# A minibinder against a RelE/ParE family toxin

The starting design was a 68-residue minibinder that laid its first strand across the target, a type II toxin-antitoxin system RelE/ParE family toxin from uncultured Sphingomonas sp. All structures and binding outcomes here are predictions, with no experimental measurements behind them.

Target: MSGSDEYGIAFTPAARGDLREIARFMAGVRGNDDATALVRSINDHVMALRTFPLRGAVPEEAHDMQNRSFRQLVHLDYQIVYTVAAKTVVVLLIADGRRDMQALLHERGLALDLAPDP

Starting binder: MTVVVFVFLQIEPGKPAVEFELYRFDDDGEDELVAEKKVIVPSGPSPSELKRLEKEFEKEALKELKKR

The two are predicted to dock like this:
Amino acid sequence: MSGSDEYGIAFTPAARGDLREIARFMAGVRGNDDATALVRSINDHVMALRTFPLRGAVPEEAHDMQNRSFRQLVHLDYQIVYTVAAKTVVVLLIADGRRDMQALLHERGLALDLAPDP
Amino acid sequence: MTVVVFVFLQIEPGKPAVEFELYRFDDDGEDELVAEKKVIVPSGPSPSELKRLEKEFEKEALKELKKR
Repeated sequence: MSGSDEYGIAFTPAARGDLREIARFMAGVRGNDDATALVRSINDHVMALRTFPLRGAVPEEAHDMQNRSFRQLVHLDYQIVYTVAAKTVVVLLIADGRRDMQALLHERGLALDLAPDP
Repeated sequence: MTVVVFVFLQIEPGKPAVEFELYRFDDDGEDELVAEKKVIVPSGPSPSELKRLEKEFEKEALKELKKR
């Protein structure tokens, strides 16, 4: 096996903020240990993408915006949206599944980067 | 006081690294970054190596928090 057998992983600044917000909420409701465990479980899920980066499905919200490069994993009612670029899995956002994903993508400029209108 | 250890996987092609951050969350919703560390793991972290590095970081970061 060469040194390029596995993909890299990166979290965008926005995705890091998403994880902090999720952890803050969980810590307030269930305490620090549960919040840390949640963060760890999300990271474990993302870690698996190093070997199987395209295992996530294309989210339904991305189909309408002609953004088929986005993929998602669903973990504990959270949607982890990522893309694959330059041998790296880039986590773009993490959201509770009850949030309006299309609006969130637009708010973050992700639709603007890949859509025709800012 | 609410304190959570974060692990952000930053694995660059050719320079695999893991970033750890510890945040303190205020009741007002303010975040404070208390400590951070970037560790180079040449072959990328296995799950067991990641857990070991996380525990090591948590120990050091809590020491830093006590200085405040």

The binder's first strand ran along the target's helices and made a backbone hydrogen bond with target Ile9. Its second and third strands faced target Arg16, Arg20 and Arg24, while its helix reached Arg40. Each design was made from the running best and compared with it.

## The helical face of the target

Design 1 changed binder Tyr23, which lay against target Arg20, to His. Predicted affinity was about the same. Histidine kept the contact, suggesting that a smaller ring could serve.

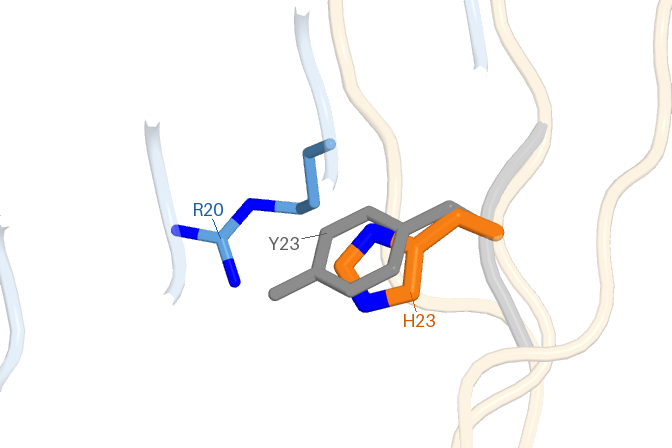
Tyr23 to His beside target Arg20, with the old side chain gray, the new one orange and target residues blue. The close-ups each come from a single predicted structure, whose polar contacts are dashed; the text follows the consensus of the predictions, so the two can differ.

Design 2 combined Val4 to Asn with Phe6 to Tyr. The valine had touched target Ala35, and the phenylalanine target Leu19, Arg20, Ala23 and Val39. The pair was predicted to weaken binding, and no reliable pose emerged. Both substitutions brought polar groups to a largely nonpolar surface, so either could have been responsible.

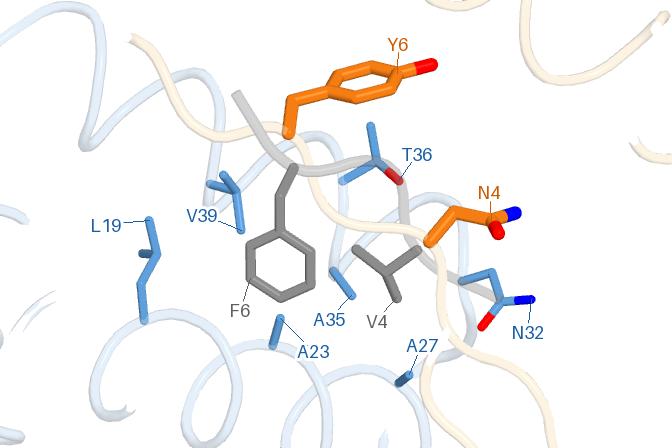
Val4 to Asn and Phe6 to Tyr, with target residues including Leu19, Ala35 and Val39.

Design 3 changed Val4, the neighbor of target Ala35, to Leu. The calculation showed no clear preference. Leucine also reached target Ala23 and Asn32, so there seemed to be room for a slightly longer aliphatic chain.

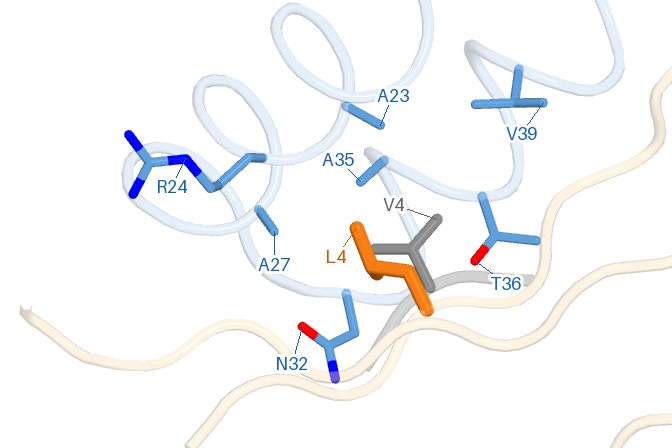
Val4 to Leu near target Ala23, Asn32 and Ala35.

Design 4 replaced Tyr23, alongside target Arg20, with Arg. Predicted binding held steady. The two arginines touched despite their like charges, and Arg20 exchanged its salt bridge with binder Asp31 for one with Glu21, which may have offset the repulsion.

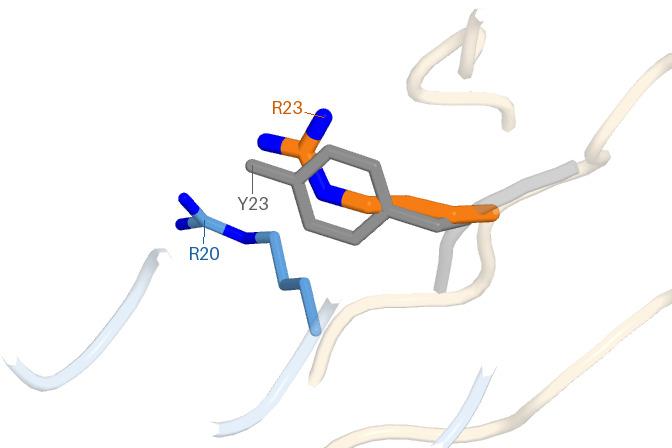
Tyr23 to Arg beside target Arg20.

## The edges and loops

Design 5 paired Leu9 to Phe with Phe25 to Leu. The former residue had contacted target Ile9 and Met47, the latter target Arg24. Predicted affinity hardly moved. Phe9 only grazed target Ile9 and Ala10, while Leu25 met Arg20, Ala23 and Arg24, so losses and gains may have balanced.

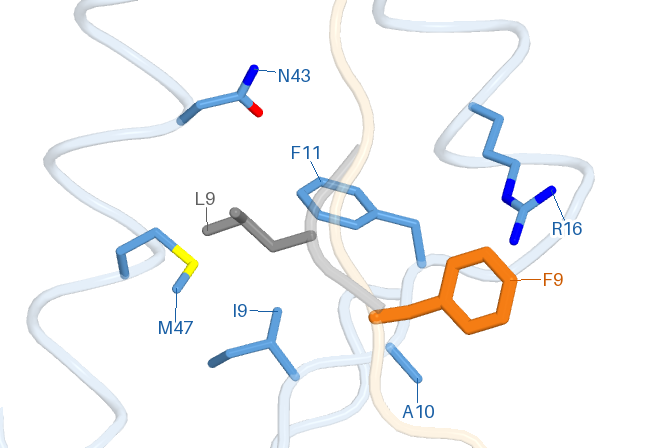
Leu9 to Phe, with target residues including Ile9, Ala10 and Met47.

Design 6 changed Thr2, in faint contact with target Ala27 and Asn32, to Arg. It was expected to bind about as well as the running best. Arginine settled against target Ala27 and Gly28, perhaps too exposed a contact to matter.

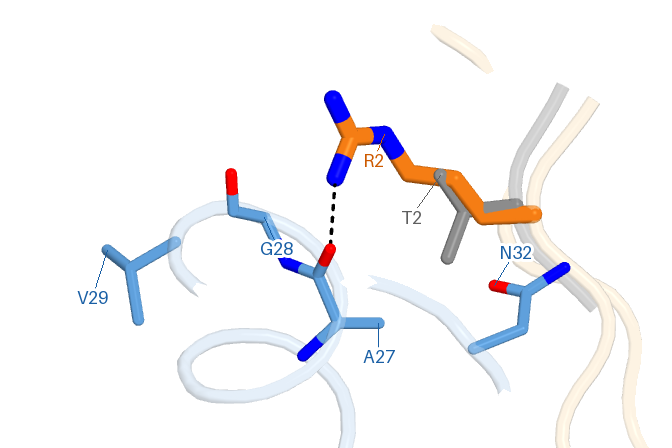
Thr2 to Arg near target Ala27, Gly28 and Asn32.

Design 7 changed Pro45, a loop residue resting on target Met47, to Leu. The calculation was indifferent. Leucine preserved that contact, apparently an even exchange of nonpolar side chains.

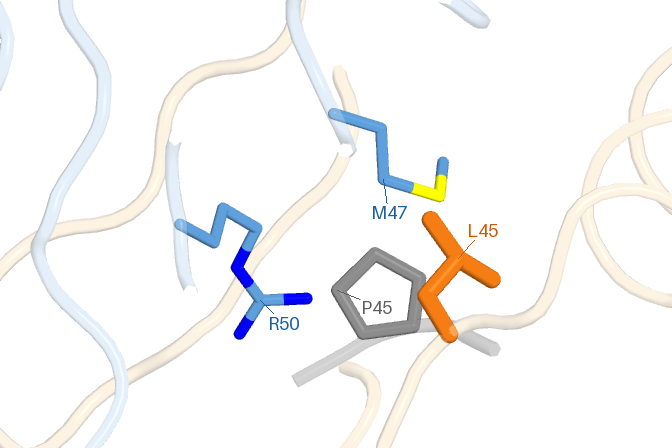
Pro45 to Leu near target Met47 and Arg50.

Design 8 changed Pro13, which only brushed target Thr88, to Met. Predicted affinity increased greatly, and this became the running best. Methionine had no consistent contact with the target, so its own interactions did not explain the gain. However, binder Gln10 now touched target Ala10 and hydrogen-bonded to the Phe11 backbone, while binder Thr2 met Asn32. Removing proline's constraint on the loop may have let the adjoining strand seat differently.

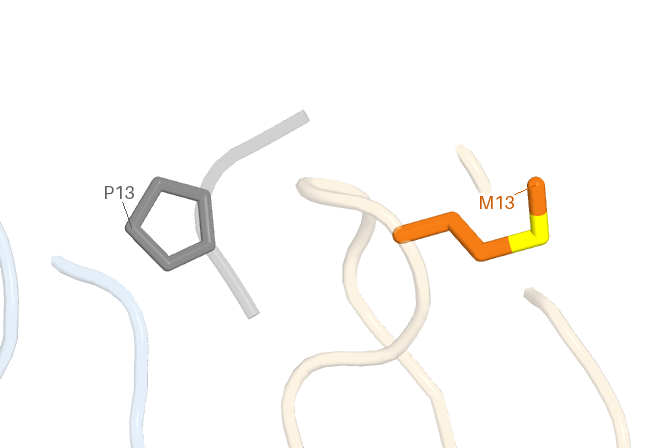
Pro13 to Met, with the old binder laid onto the new pose and no target residue near enough to draw.

## The first strand and its flanks

Design 9 added Val3 to Thr and Phe6 to Trp to the Met13 binder. The Val3 backbone had bonded to target Asn32, and Phe6 had sat among target Leu19, Arg20, Ala23 and Val39. The design was strongly disfavored by the calculation, which found no dependable pose. Tryptophan may have been too bulky for that site, although neither substitution was tested alone.

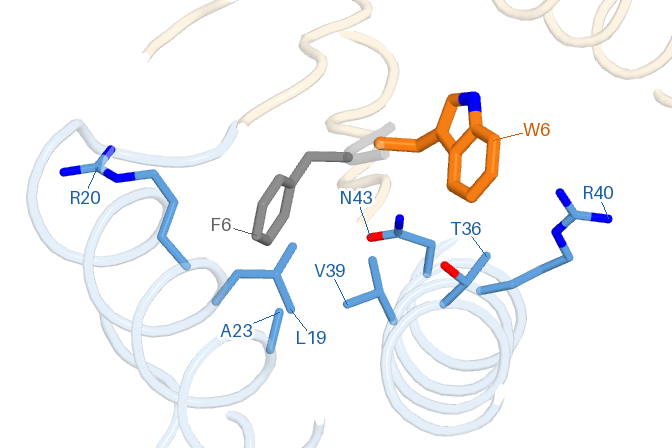
Phe6 to Trp, with target residues including Leu19, Arg20, Ala23 and Val39.

Design 10 changed Val7, whose backbone hydrogen-bonded to target Asn43, to Gln. Predicted affinity stayed level. The bond survived, as one made by the main chain often does, and the polar side chain appeared to add little.

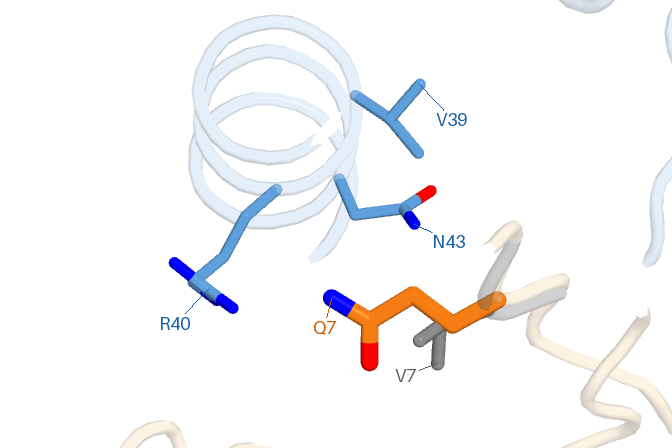
Val7 to Gln near target Val39, Arg40 and Asn43.

Design 11 combined Val3 to Phe, at the backbone link to target Asn32, with Phe25 to Leu, beside target Arg24. This was predicted to diminish binding. The backbone bond remained and Leu25 touched target Ala23 and Arg24, but binder Gln10 lost contact with Ala10. Leu25 had appeared in the neutral design 5, which cast some suspicion on Phe3 without isolating it.

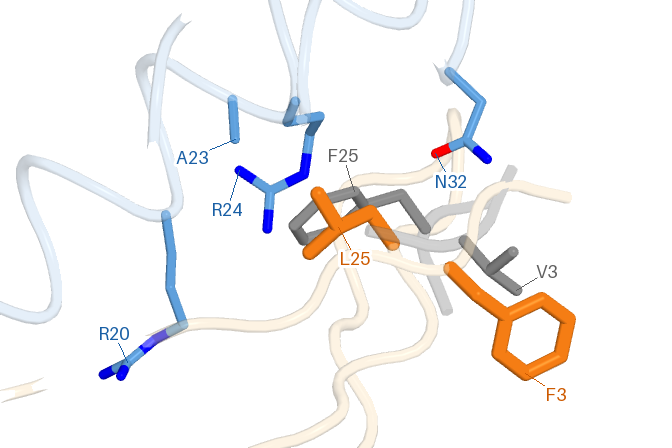
Val3 to Phe and Phe25 to Leu, with target Arg20, Ala23, Arg24 and Asn32.

Design 12 joined Val7 to Leu, at the link to target Asn43, with Leu9 to Phe, against target Ile9 and Met47. Predicted binding was essentially unchanged. Leu7 kept the backbone bond, while Phe9 spread across target Ile9, Phe11, Asn43, Val46 and Met47 and formed a backbone bond with Phe11. The patch apparently accommodated a ring, but broader contact brought the pair no net gain.

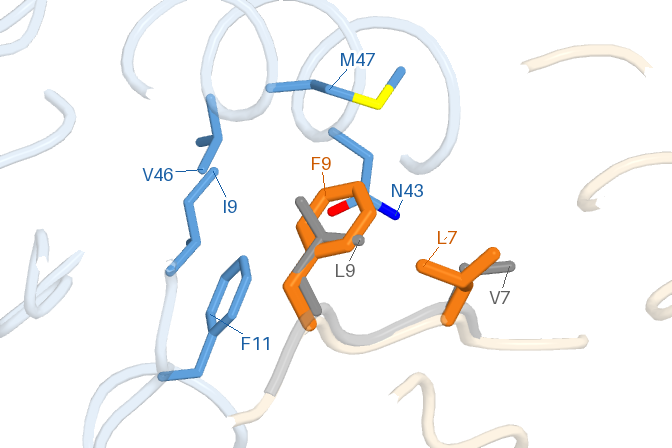
Val7 to Leu and Leu9 to Phe, with target Ile9, Phe11, Asn43, Val46 and Met47.

## The arginines and the strand between them

Design 13 changed Asp31 to Asn and Glu54 to Arg. These acids had formed salt bridges with target Arg24 and Arg40, respectively. Predicted affinity remained similar. Both bridges disappeared, leaving Asn31 just within reach of target Arg24 and Arg54 grazing Thr36. Exposed ion pairs compete with water, which may explain why they were dispensable.

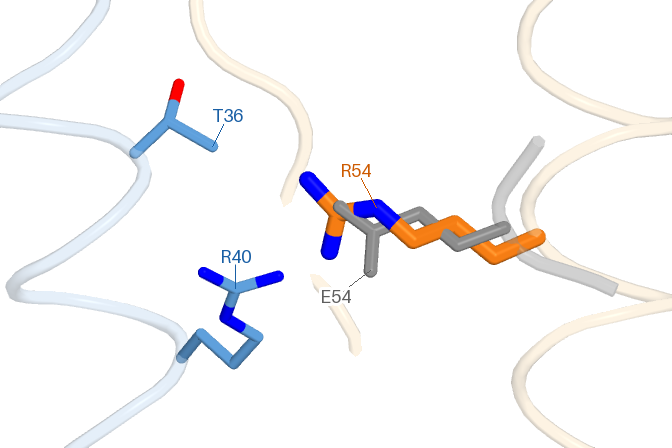
Glu54 to Arg near target Thr36 and Arg40.

Design 14 changed Val7, still linked through its backbone to target Asn43, to Met. The substitution was predicted to strengthen binding and was carried into the running best. Methionine retained the bond and also nestled against Asn43. Its flexible, nonpolar chain may have fitted where polar glutamine and branched leucine, in designs 10 and 12, had made no such contact.

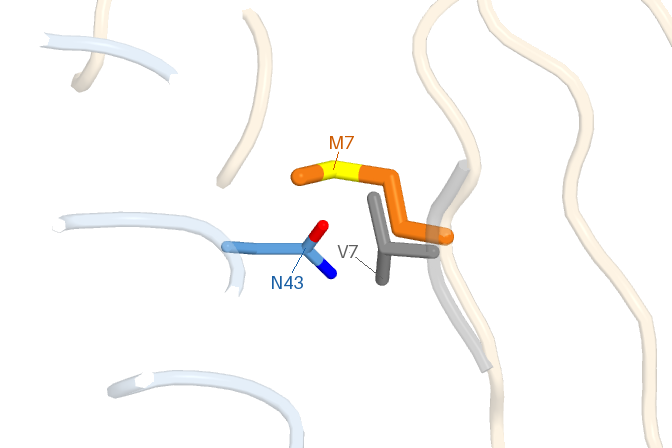
Val7 to Met beside target Asn43.

Design 15 combined Val4 to Trp with Tyr23 to Asp. Val4 now lightly touched target Ala23, Asn32, Ala35, Thr36 and Val39, while Tyr23 lay along target Arg20. It was expected to be a much weaker binder, and its pose could not be placed reliably. Since position 23 had tolerated His and Arg, crowding by tryptophan was plausible, but aspartate could also have hurt by shortening the side chain beside the binder's other acids.

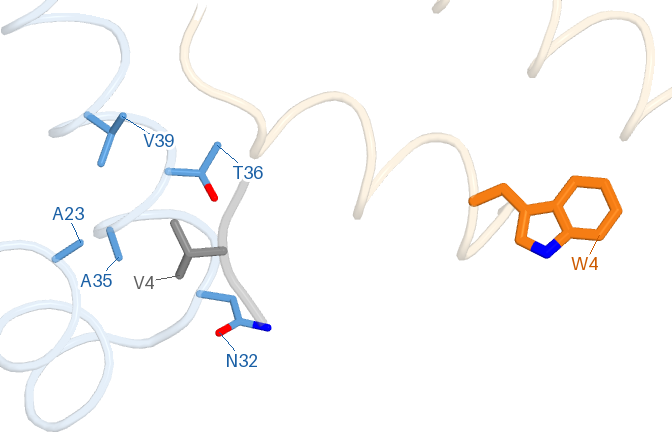
Val4 to Trp, laid onto the earlier design's pose, with target residues including Asn32, Ala35 and Val39.

Design 16 changed Gln10 to Glu and Asp31 to Trp. Gln10 had touched target Ala10 and bonded to the backbones of Ile9 and Phe11, while Asp31 had formed a salt bridge with target Arg24. The pair was favored by the calculation and joined the running best. Glu10 kept the Ile9 bond and gained a salt bridge with target Arg16, and Trp31 lay against Arg24 and Ala27. The binder's amino terminus also shifted its backbone bonds, with Met1 and Thr2 replacing Val3 at target Asn32. Charge pairing and an aromatic surface against arginine were both plausible benefits, and their shares could not be separated.

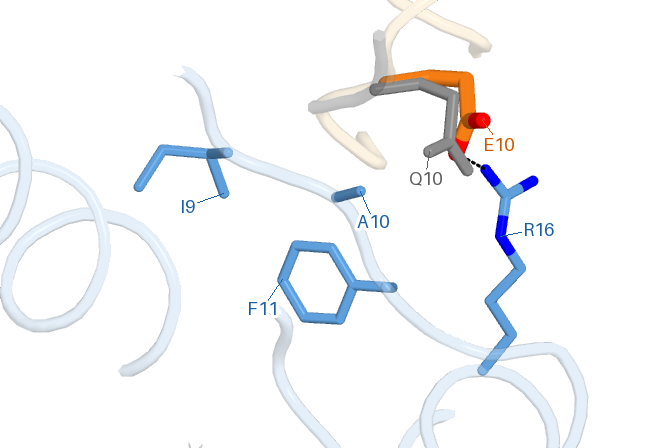
Gln10 to Glu near target Ile9, Ala10, Phe11 and Arg16.

Design 17 paired Leu9 to Ala with Tyr23 to His. Leu9 had contacted target Ile9 and Met47, and Tyr23 had both touched and hydrogen-bonded to target Arg20. Predicted affinity decreased sharply. Ala9 still reached the same neighbors, while His23 bonded to target Arg24 instead. Histidine had been neutral in design 1, so lost nonpolar bulk at position 9 was the likelier cause, though the surrounding binder had since changed.

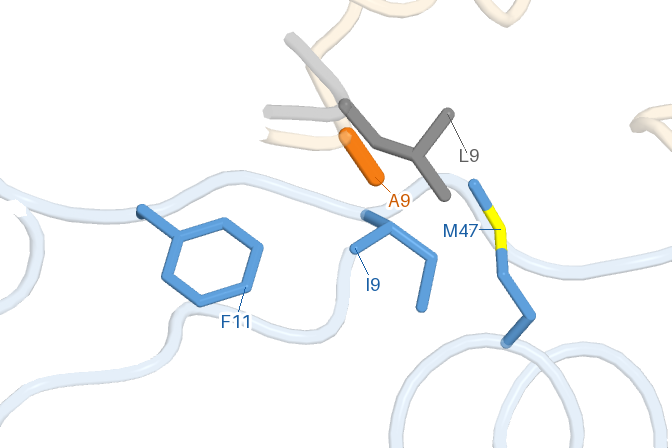
Leu9 to Ala near target Ile9, Phe11 and Met47.

## The complex as a whole

Design 16 was the best overall, carrying Val7 to Met, Gln10 to Glu, Pro13 to Met and Asp31 to Trp. It had a confidently modelled interface and was predicted to bind far more strongly than the start.

Final binder: MTVVVFMFLEIEMGKPAVEFELYRFDDDGEWELVAEKKVIVPSGPSPSELKRLEKEFEKEALKELKKR

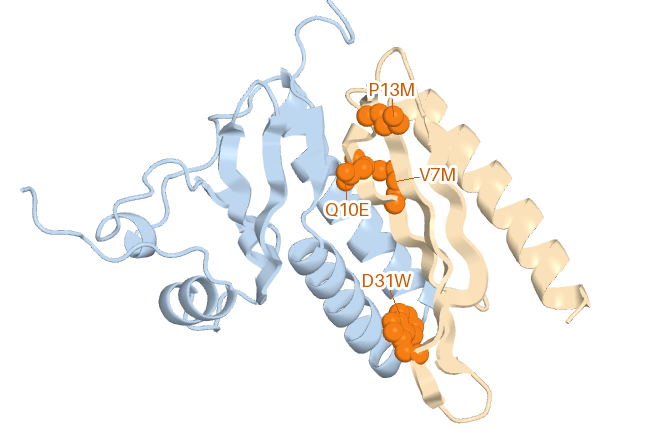
The final complex, with the target pale blue, the binder pale orange and side chains differing from the start as orange spheres.

The predictions favor a binder whose first strand carries the interface, with backbone bonds to target Ile9, Asn32, Thr36 and Asn43. Along it, they favor a modest aliphatic residue at binder position 4, Phe6 and Phe8 against the surface around target Leu19, Met7 beside Asn43, and Leu or Phe at position 9 against Ile9 and Met47. The following loop fared much better with Met13 than with proline. Toward the target's arginines, the favored combination was Glu10 facing Arg16 and Trp31 over Arg24, whereas the salt bridges of binder Asp31 and Glu54 seemed optional.

The predictions argue against Asn or Trp at position 4, Tyr or Trp at 6, Ala at 9 and possibly Phe at 3. Each of these warnings is tentative, because each came from a design with two substitutions.